Substitutions in an antibody Fv against Chlamydiaceae ribosomal protein bS20

The target is small ribosomal subunit protein bS20 from Chlamydiaceae: MAPRKPSKKVGPQKRPSAEKRVITSKKKQLRNQSFKSRVKTTLKKFELAVQSGDVASISAGLSSVYSIADKAVKRGIFKKGKADRVKARASGRACPTA

The starting binder is an antibody Fv: VH: QVQLVQSGAEVKKPGASVKVSCKGSGYSLEDFYTHWVRQAPGQRLEWIGEIDYFFDLTYYNQKFKGRVTLTVDISASTAYMELSSLRSEDTAVYYCAREEDDDTPYSYIDVWGQGTLVTVSS VL: DVVMTQSPLSLPVTPGEPASISCRSSQSLVNVYGTNMLNWYLQKPGQSPQLLIYGASKLASGVPDRFSGSGSGTDFTLKISRVEAEDVGVYYCMQSFNPPYTFGQGTKVEIK

Computed backbone of the complex, before any changes:
Amino acid sequence: MAPRKPSKKVGPQKRPSAEKRVITSKKKQLRNQSFKSRVKTTLKKFELAVQSGDVASISAGLSSVYSIADKAVKRGIFKKGKADRVKARASGRACPTA
Amino acid sequence: QVQLVQSGAEVKKPGASVKVSCKGSGYSLEDFYTHWVRQAPGQRLEWIGEIDYFFDLTYYNQKFKGRVTLTVDISASTAYMELSSLRSEDTAVYYCAREEDDDTPYSYIDVWGQGTLVTVSS
Amino acid sequence: DVVMTQSPLSLPVTPGEPASISCRSSQSLVNVYGTNMLNWYLQKPGQSPQLLIYGASKLASGVPDRFSGSGSGTDFTLKISRVEAEDVGVYYCMQSFNPPYTFGQGTKVEIK
Repeated sequence: MAPRKPSKKVGPQKRPSAEKRVITSKKKQLRNQSFKSRVKTTLKKFELAVQSGDVASISAGLSSVYSIADKAVKRGIFKKGKADRVKARASGRACPTA
Repeated sequence: QVQLVQSGAEVKKPGASVKVSCKGSGYSLEDFYTHWVRQAPGQRLEWIGEIDYFFDLTYYNQKFKGRVTLTVDISASTAYMELSSLRSEDTAVYYCAREEDDDTPYSYIDVWGQGTLVTVSS
Repeated sequence: DVVMTQSPLSLPVTPGEPASISCRSSQSLVNVYGTNMLNWYLQKPGQSPQLLIYGASKLASGVPDRFSGSGSGTDFTLKISRVEAEDVGVYYCMQSFNPPYTFGQGTKVEIK
């Protein structure tokens, strides 16, 4: 499952304190919650566009999904593979199946 | 250890509802898609739906339109599938399953629950 | 819905011999990243399905390398280079390209 071996720890190393890591995590969590809501809204709007069948709305919505997924990677909310999976699923839904 | 443990077997009458639970451990259900799949005796596997709790998005197989509801209780680390208006043809083993959240563009189920037999008989 | 068709549906094998299972989809399973959204599962007697292959050809963690997958678009193949007794069960292909996700009929592999 884990493709990367744990890093070796040899001797004393400089590390952030436990308190510092907790503070940083809380700040990231709060910012991520606001951005997460934006991602959710974008995906829901895209789904509505697909249901409407309007080609222009679908195309615009798909572009928005790509944009927000890429921003999520830059913010550390998504790994690249997760973002690619979100985009691939949206692309499949934007194209009618037979 | 990533593990999915499902509730026990159920016997139901036609017209009733069933709610199957699926407790996940070793990972956060919030970050993964949870799938539900069933297998009637001697039949192929049949996808019921998926839930993405993180984005509050649920997709259903249209075959089950209006009869299936998927939910997640994050505080209990448990996913649920409820199937209503049961018929004898709903007799099957019901599985929950996790879609791997690897850093890849692939979509595949990597971990399955043990299955829950639901028998619908008069 | 994407229809998945497996052949053969029954495959009696002798241990040590190779086995090959075909899966065909009613439409292309290639996504926008050029990857084939086709997965293979084995369901051993009395067990839940287990993942063997994802993305048509990628071996899942812990799966012996006697298993391999190939194919693209609409035609896919699972091969077992030398069948062992523990390989008996029903093999399913599954498309994860577009909902509803669908499975093949299954191929029952058994020792003859």

Residues are numbered sequentially along each chain, not by an antibody scheme. All structures here are computed, so every effect on binding is a prediction and not a measurement.

The site is mostly helical and strongly basic. Heavy-chain CDR-H2 covers target Val39, Leu43 and Phe78, a hydrophobic patch bordered by lysines. Heavy-chain Glu50, Glu99 and Asp101 form salt bridges to target Arg85 or Arg89, while light-chain CDR-L1 lies along the target helix from Asp84 to Ser91.

The first variant is heavy-chain Phe54Asn, replacing a CDR-H2 ring that rests against target Lys36. Its predicted grip on the target neither tightens nor loosens appreciably, and the parent sequence stays. Asparagine only grazes that lysine, which suggests that the ring's packing contributes little.

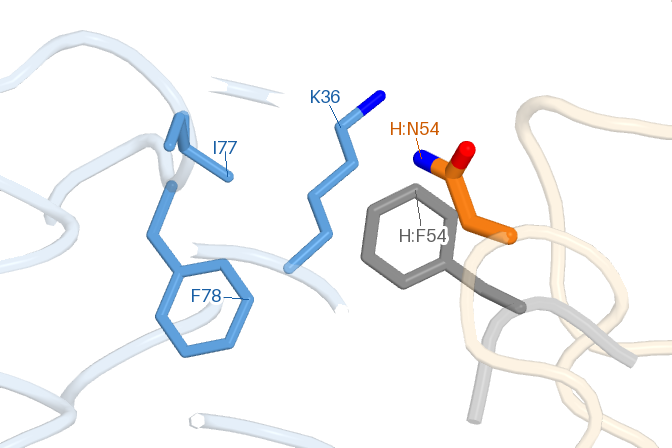
Heavy-chain Phe54Asn near target Lys36, Ile77 and Phe78, with the old side chain gray, the new one orange and target residues blue. Only one of the repeated predictions is pictured each time, with dashes for its possible hydrogen bonds; the discussion ignores those that don't recur across predictions.

Next, heavy-chain Asp102Gly/light-chain Asn98Arg alters both CDR3 loops. The aspartate brushes target Gly81, Lys82 and Arg85, and the asparagine brushes target Gly92 and Arg93. Modeled engagement with the target intensifies, and this variant becomes the parent sequence. The glycine backbone hydrogen-bonds to target Arg85, and the arginine to the backbone of target Gly92 and Cys95. Glycine's flexibility and arginine's reach may both help, but their effects are not separated.

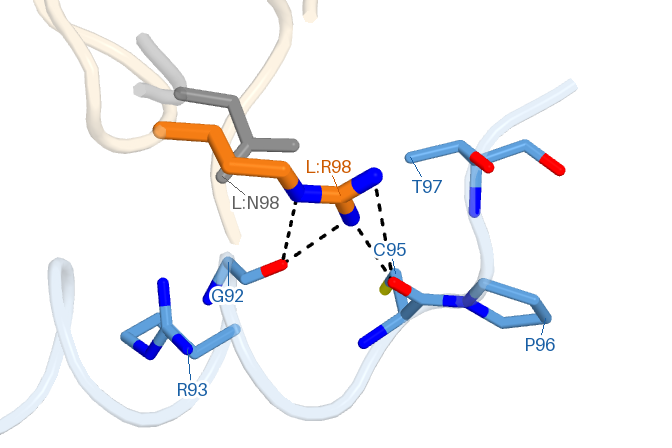
Light-chain Asn98Arg beside target Gly92, Arg93 and Cys95.

Light-chain Val32Ile adds one carbon to a CDR-L1 residue that now sits against target Ser91. In predicted binding this variant outperforms the parent sequence, and it is carried forward. Isoleucine keeps that contact and also reaches target Tyr66, Lys87 and Ala88, probably filling space along the helix that valine leaves open.

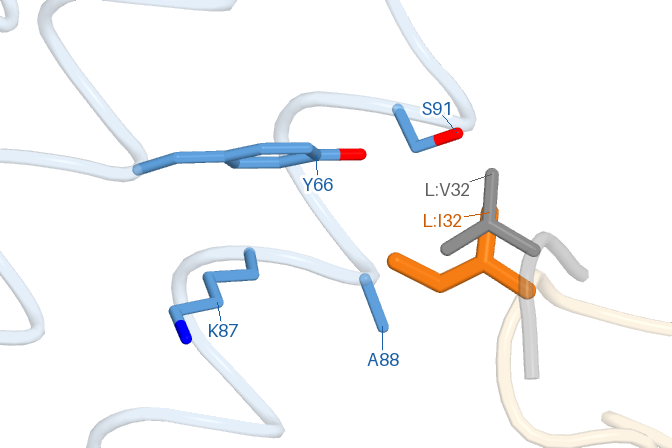
Light-chain Val32Ile with target Tyr66, Lys87, Ala88 and Ser91.

Heavy-chain Asp103Trp replaces a CDR-H3 aspartate that lies against target Gly81 and hydrogen-bonds to its backbone. As a binder, the variant is predicted to be far inferior to the parent sequence, and it is dropped. Tryptophan loses the hydrogen bond and hardly meets the glycine, so a small polar group seems to suit this spot better than a bulky ring.

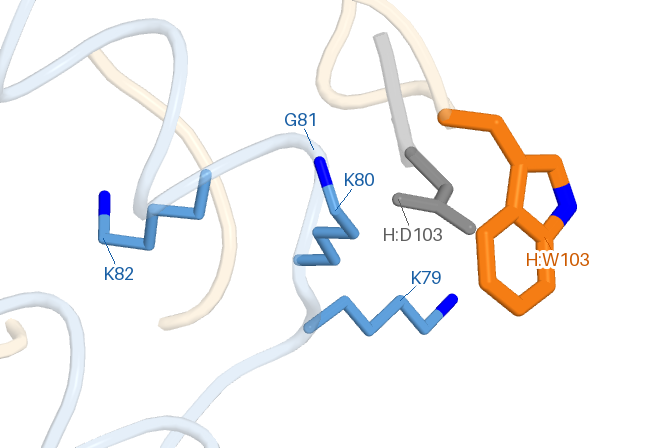
Heavy-chain Asp103Trp by target Lys79, Lys80, Gly81 and Lys82.

Heavy-chain Thr104Ser removes a methyl group from a CDR-H3 residue in faint contact with target Gly81 and Arg85. It leaves the modeled binder about as sticky toward the target as before, and is not kept. The serine backbone hydrogen-bonds to target Arg85, apparently for little net gain.

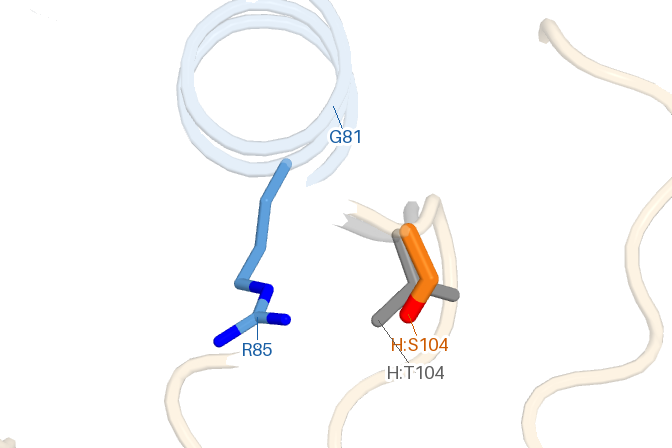
Heavy-chain Thr104Ser near target Gly81 and Arg85.

Heavy-chain Asp56Met/Tyr59Glu changes two CDR-H2 residues, an aspartate salt-bridged to target Lys40 and a tyrosine lying against target Arg93. The computed grip loosens sharply, and the parent sequence stands. Methionine gives up the salt bridge and most of the packing. Glutamate pairs with target Arg93 but also comes close to target Glu47. Repulsion between the acids, the lost contacts, or both could be responsible.

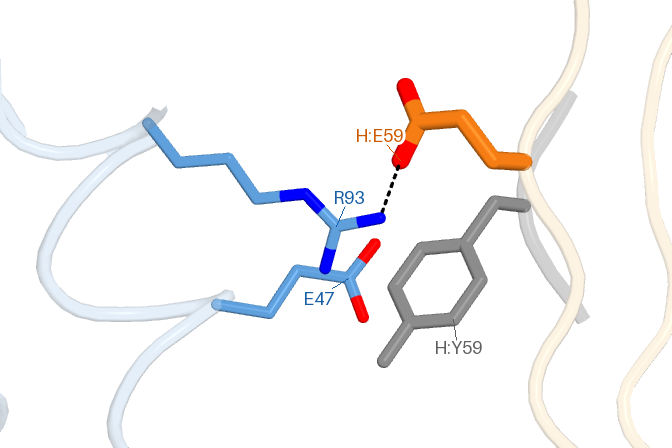
Heavy-chain Tyr59Glu with target Glu47 and Arg93.

Heavy-chain Phe55Glu puts a charge in place of the CDR-H2 ring nestled against target Lys36, Val39 and Phe78. Predicted engagement fades greatly, and the variant is discarded. It cannot be placed reliably on the target, so its contacts are unknown. A carboxylate is presumably costly to bury on this hydrophobic patch, even with lysines nearby.

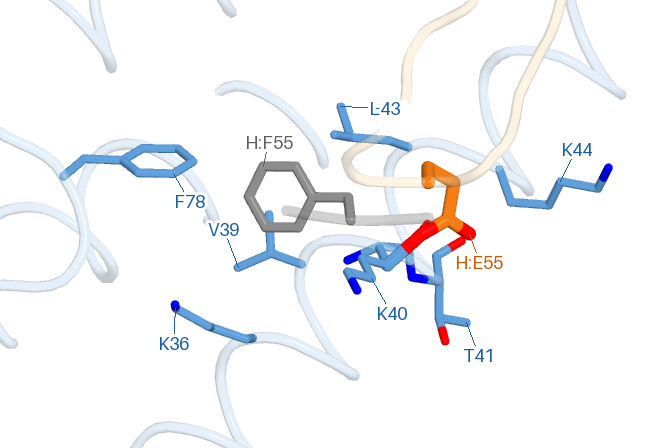
Heavy-chain Phe55Glu with target residues including Lys36, Val39, Leu43 and Phe78.

Heavy-chain Thr104Asn puts an amide where threonine skims target Gly81 and Arg85. Its computed binding roughly parallels that of the parent sequence, which is retained. Like serine, asparagine gains a backbone hydrogen bond to target Arg85, and these small polar residues appear interchangeable here.

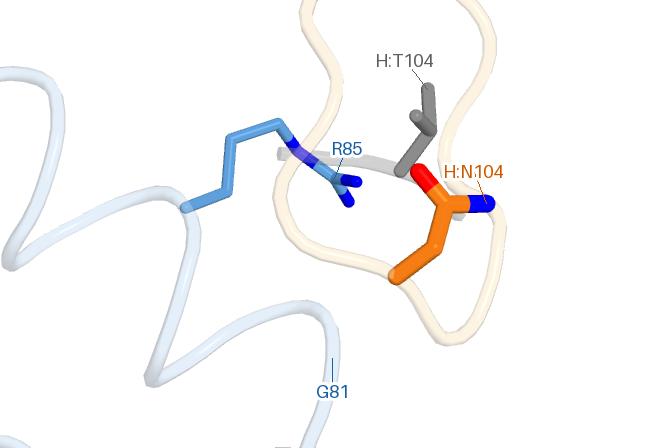
Heavy-chain Thr104Asn near target Gly81 and Arg85.

Heavy-chain Thr104Ser/light-chain Tyr33Asn changes the same lightly engaged threonine along with a CDR-L1 tyrosine that covers target Asp84 and Ala88 and hydrogen-bonds to the former. The pair is expected to bind about on par with the parent sequence and is not adopted. Serine makes only glancing contacts, while asparagine stays against target Asp84 and bonds to its backbone. That polar contact may make up for the missing ring.

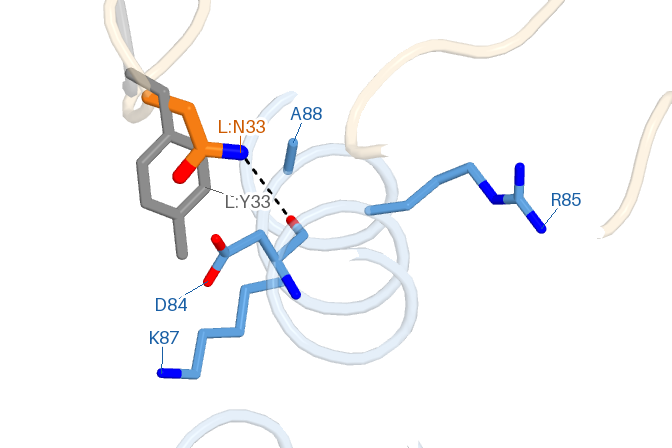
Light-chain Tyr33Asn beside target Asp84, Arg85, Lys87 and Ala88.

Heavy-chain Thr104Trp/light-chain Tyr101Gln replaces the threonine near target Gly81 and Arg85 and a CDR-L3 tyrosine hydrogen-bonded to target Arg89. The pair renders the binder far less sticky in the prediction and is set aside. No dependable model of the complex emerges. Tryptophan may crowd the interface, or glutamine may fall short of target Arg89, but neither substitution is tested alone.

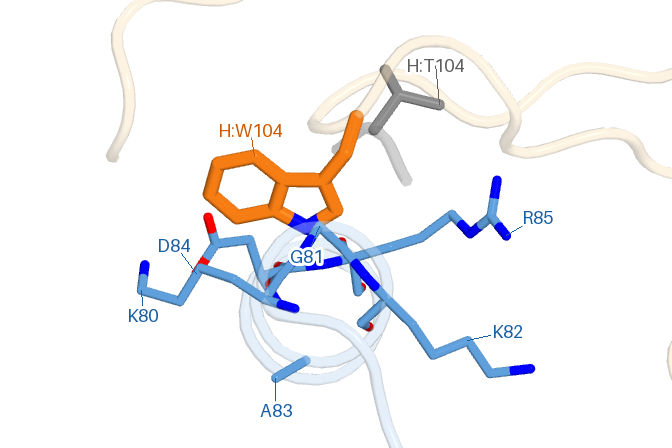
Heavy-chain Thr104Trp laid onto the pose of the parent sequence, with target Lys80 through Arg85.

Heavy-chain Asp56Gln/light-chain Asn31Leu neutralizes the salt-bridge partner of target Lys40 and changes a CDR-L1 residue resting on target Ala88. The predicted grip is about the same, so the parent sequence remains. Glutamine still lies against the lysine, without the charge pair. Leucine extends to target Ser91 and Gly92, but neighboring light-chain Ile32 loses target Tyr66 and Ser91. Gains and losses may cancel, and the salt bridge looks dispensable in this combination.

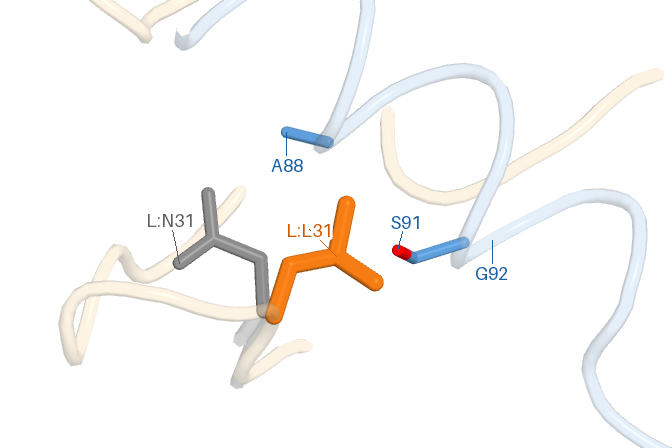
Light-chain Asn31Leu with target Ala88, Ser91 and Gly92.

Heavy-chain Thr104Ser/Tyr106His alters the threonine that skims target Gly81 and Arg85, plus a CDR-H3 tyrosine whose backbone hydrogen-bonds to that arginine. Computed engagement intensifies, and both substitutions enter the parent sequence. Their own contacts do not explain this, since serine only brushes target Gly81 and histidine has no consistent partner. Elsewhere, heavy-chain Tyr33 gains a hydrogen bond to target Lys82 and shifts its packing from target Arg89 to Arg85, which gains a salt bridge to heavy-chain Glu50 and loses one to heavy-chain Asp101. Serine alone changes little, so histidine, by itself or with serine, may let the surrounding loops settle differently.

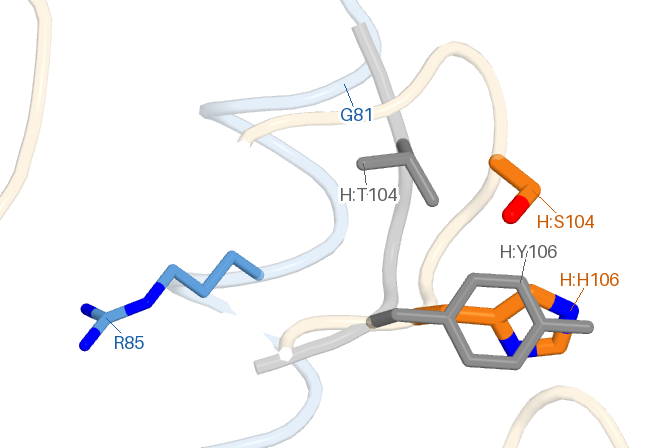
Heavy-chain Thr104Ser/Tyr106His near target Gly81 and Arg85.

Heavy-chain Phe55Gln/Pro105Arg replaces the ring now surrounded by target Lys36, Val39, Lys40, Leu43, Phe78 and Lys82, and a CDR-H3 proline just touching target Asp84. Predicted binding is inferior to that of the parent sequence, and the pair is dropped. Glutamine keeps only target Val39. Arginine forms a salt bridge with target Asp84 but approaches the like charge of target Lys80. Lost hydrophobic packing is a plausible cause, though the arginine may contribute.

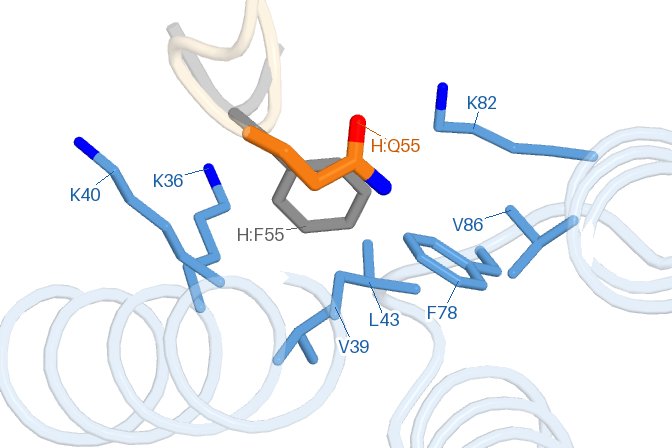
Heavy-chain Phe55Gln with target residues including Val39, Leu43 and Phe78.

Heavy-chain Tyr33Asn/Phe55Ile changes that same ring on the hydrophobic patch and the CDR-H1 tyrosine hydrogen-bonded to target Lys82 and Arg85. The modeled binder becomes less sticky, and the parent sequence is unchanged. Asparagine holds target Lys82 but loses Arg85, and isoleucine reaches only target Val39 and Phe78. Hydrophobicity without the ring's breadth may be insufficient, although the loss could also come from removing the tyrosine.

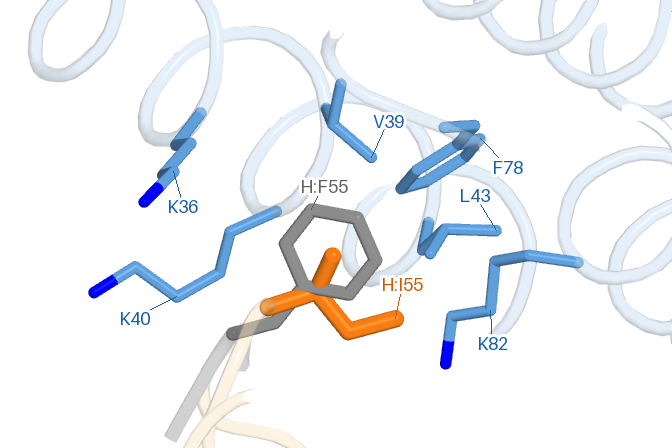
Heavy-chain Phe55Ile with target Lys36, Val39, Lys40, Leu43, Phe78 and Lys82.

Heavy-chain Phe54Asp replaces a residue that now lies against target Lys36, Ile77, Phe78 and Lys82, with a backbone hydrogen bond to the first of these. The predicted grip tightens, and the substitution is kept. Aspartate trades those contacts for a salt bridge with target Lys36. Heavy-chain Phe55 picks up target Ile77 while losing Leu43, and heavy-chain Ser104 hydrogen-bonds to target Asp84. Since the similarly sized asparagine makes little difference here, albeit in an earlier parent sequence, the negative charge is the likely benefit.

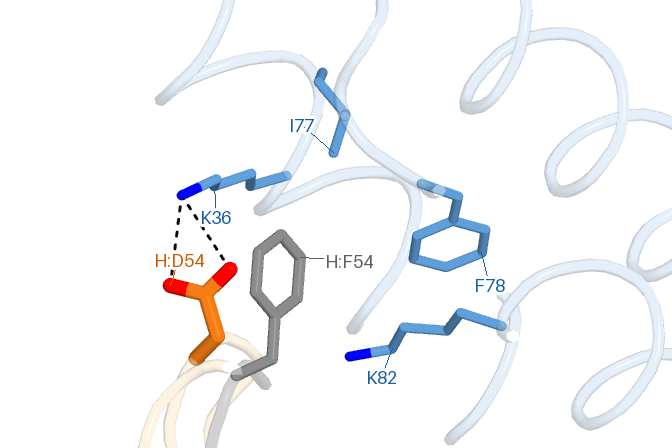
Heavy-chain Phe54Asp near target Lys36, Ile77, Phe78 and Lys82.

The best design carries heavy-chain Phe54Asp/Asp102Gly/Thr104Ser/Tyr106His and light-chain Val32Ile/Asn98Arg. It is predicted to bind far better than the start, with a confidently modeled interface.

Its sequence is: VH: QVQLVQSGAEVKKPGASVKVSCKGSGYSLEDFYTHWVRQAPGQRLEWIGEIDYDFDLTYYNQKFKGRVTLTVDISASTAYMELSSLRSEDTAVYYCAREEDGDSPHSYIDVWGQGTLVTVSS VL: DVVMTQSPLSLPVTPGEPASISCRSSQSLVNIYGTNMLNWYLQKPGQSPQLLIYGASKLASGVPDRFSGSGSGTDFTLKISRVEAEDVGVYYCMQSFRPPYTFGQGTKVEIK

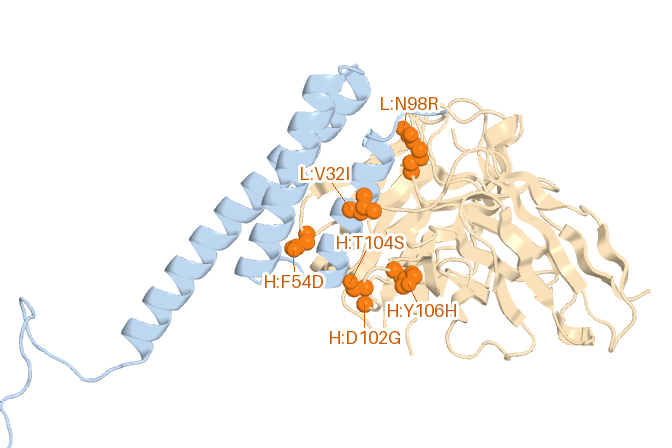
The final complex, with the target pale blue, the binder pale orange and side chains that differ from the start as orange spheres.

The predictions favor a binder that places an aromatic ring on the target's hydrophobic patch and acids opposite the surrounding positive charges. Heavy-chain Phe55 supplies the ring. Heavy-chain Asp54, Asp56 and Asp52 pair with target Lys36, Lys40 and Lys82, respectively, while heavy-chain Glu50 and Glu99 share target Arg85, and Glu99 also reaches target Arg89. Small or polar residues suit heavy-chain positions 102 to 104. On the light chain, the models favor hydrophobic Ile32 against the helix, and the best design has hydrogen-bonding side chains at Tyr33, Arg98 and Tyr101, directed at target Asp84, the backbone around Gly92, and Arg89.

The predictions disfavor giving up the ring at heavy-chain position 55 and placing tryptophan at heavy-chain position 103. Paired substitutions also argue, less certainly, against bulk at heavy-chain position 104, losing light-chain Tyr101 or heavy-chain Tyr33, and an acid at heavy-chain position 59 near target Glu47. Even on this basic surface, added negative charge appears to help only where it finds a positive partner without displacing essential packing or approaching another acid.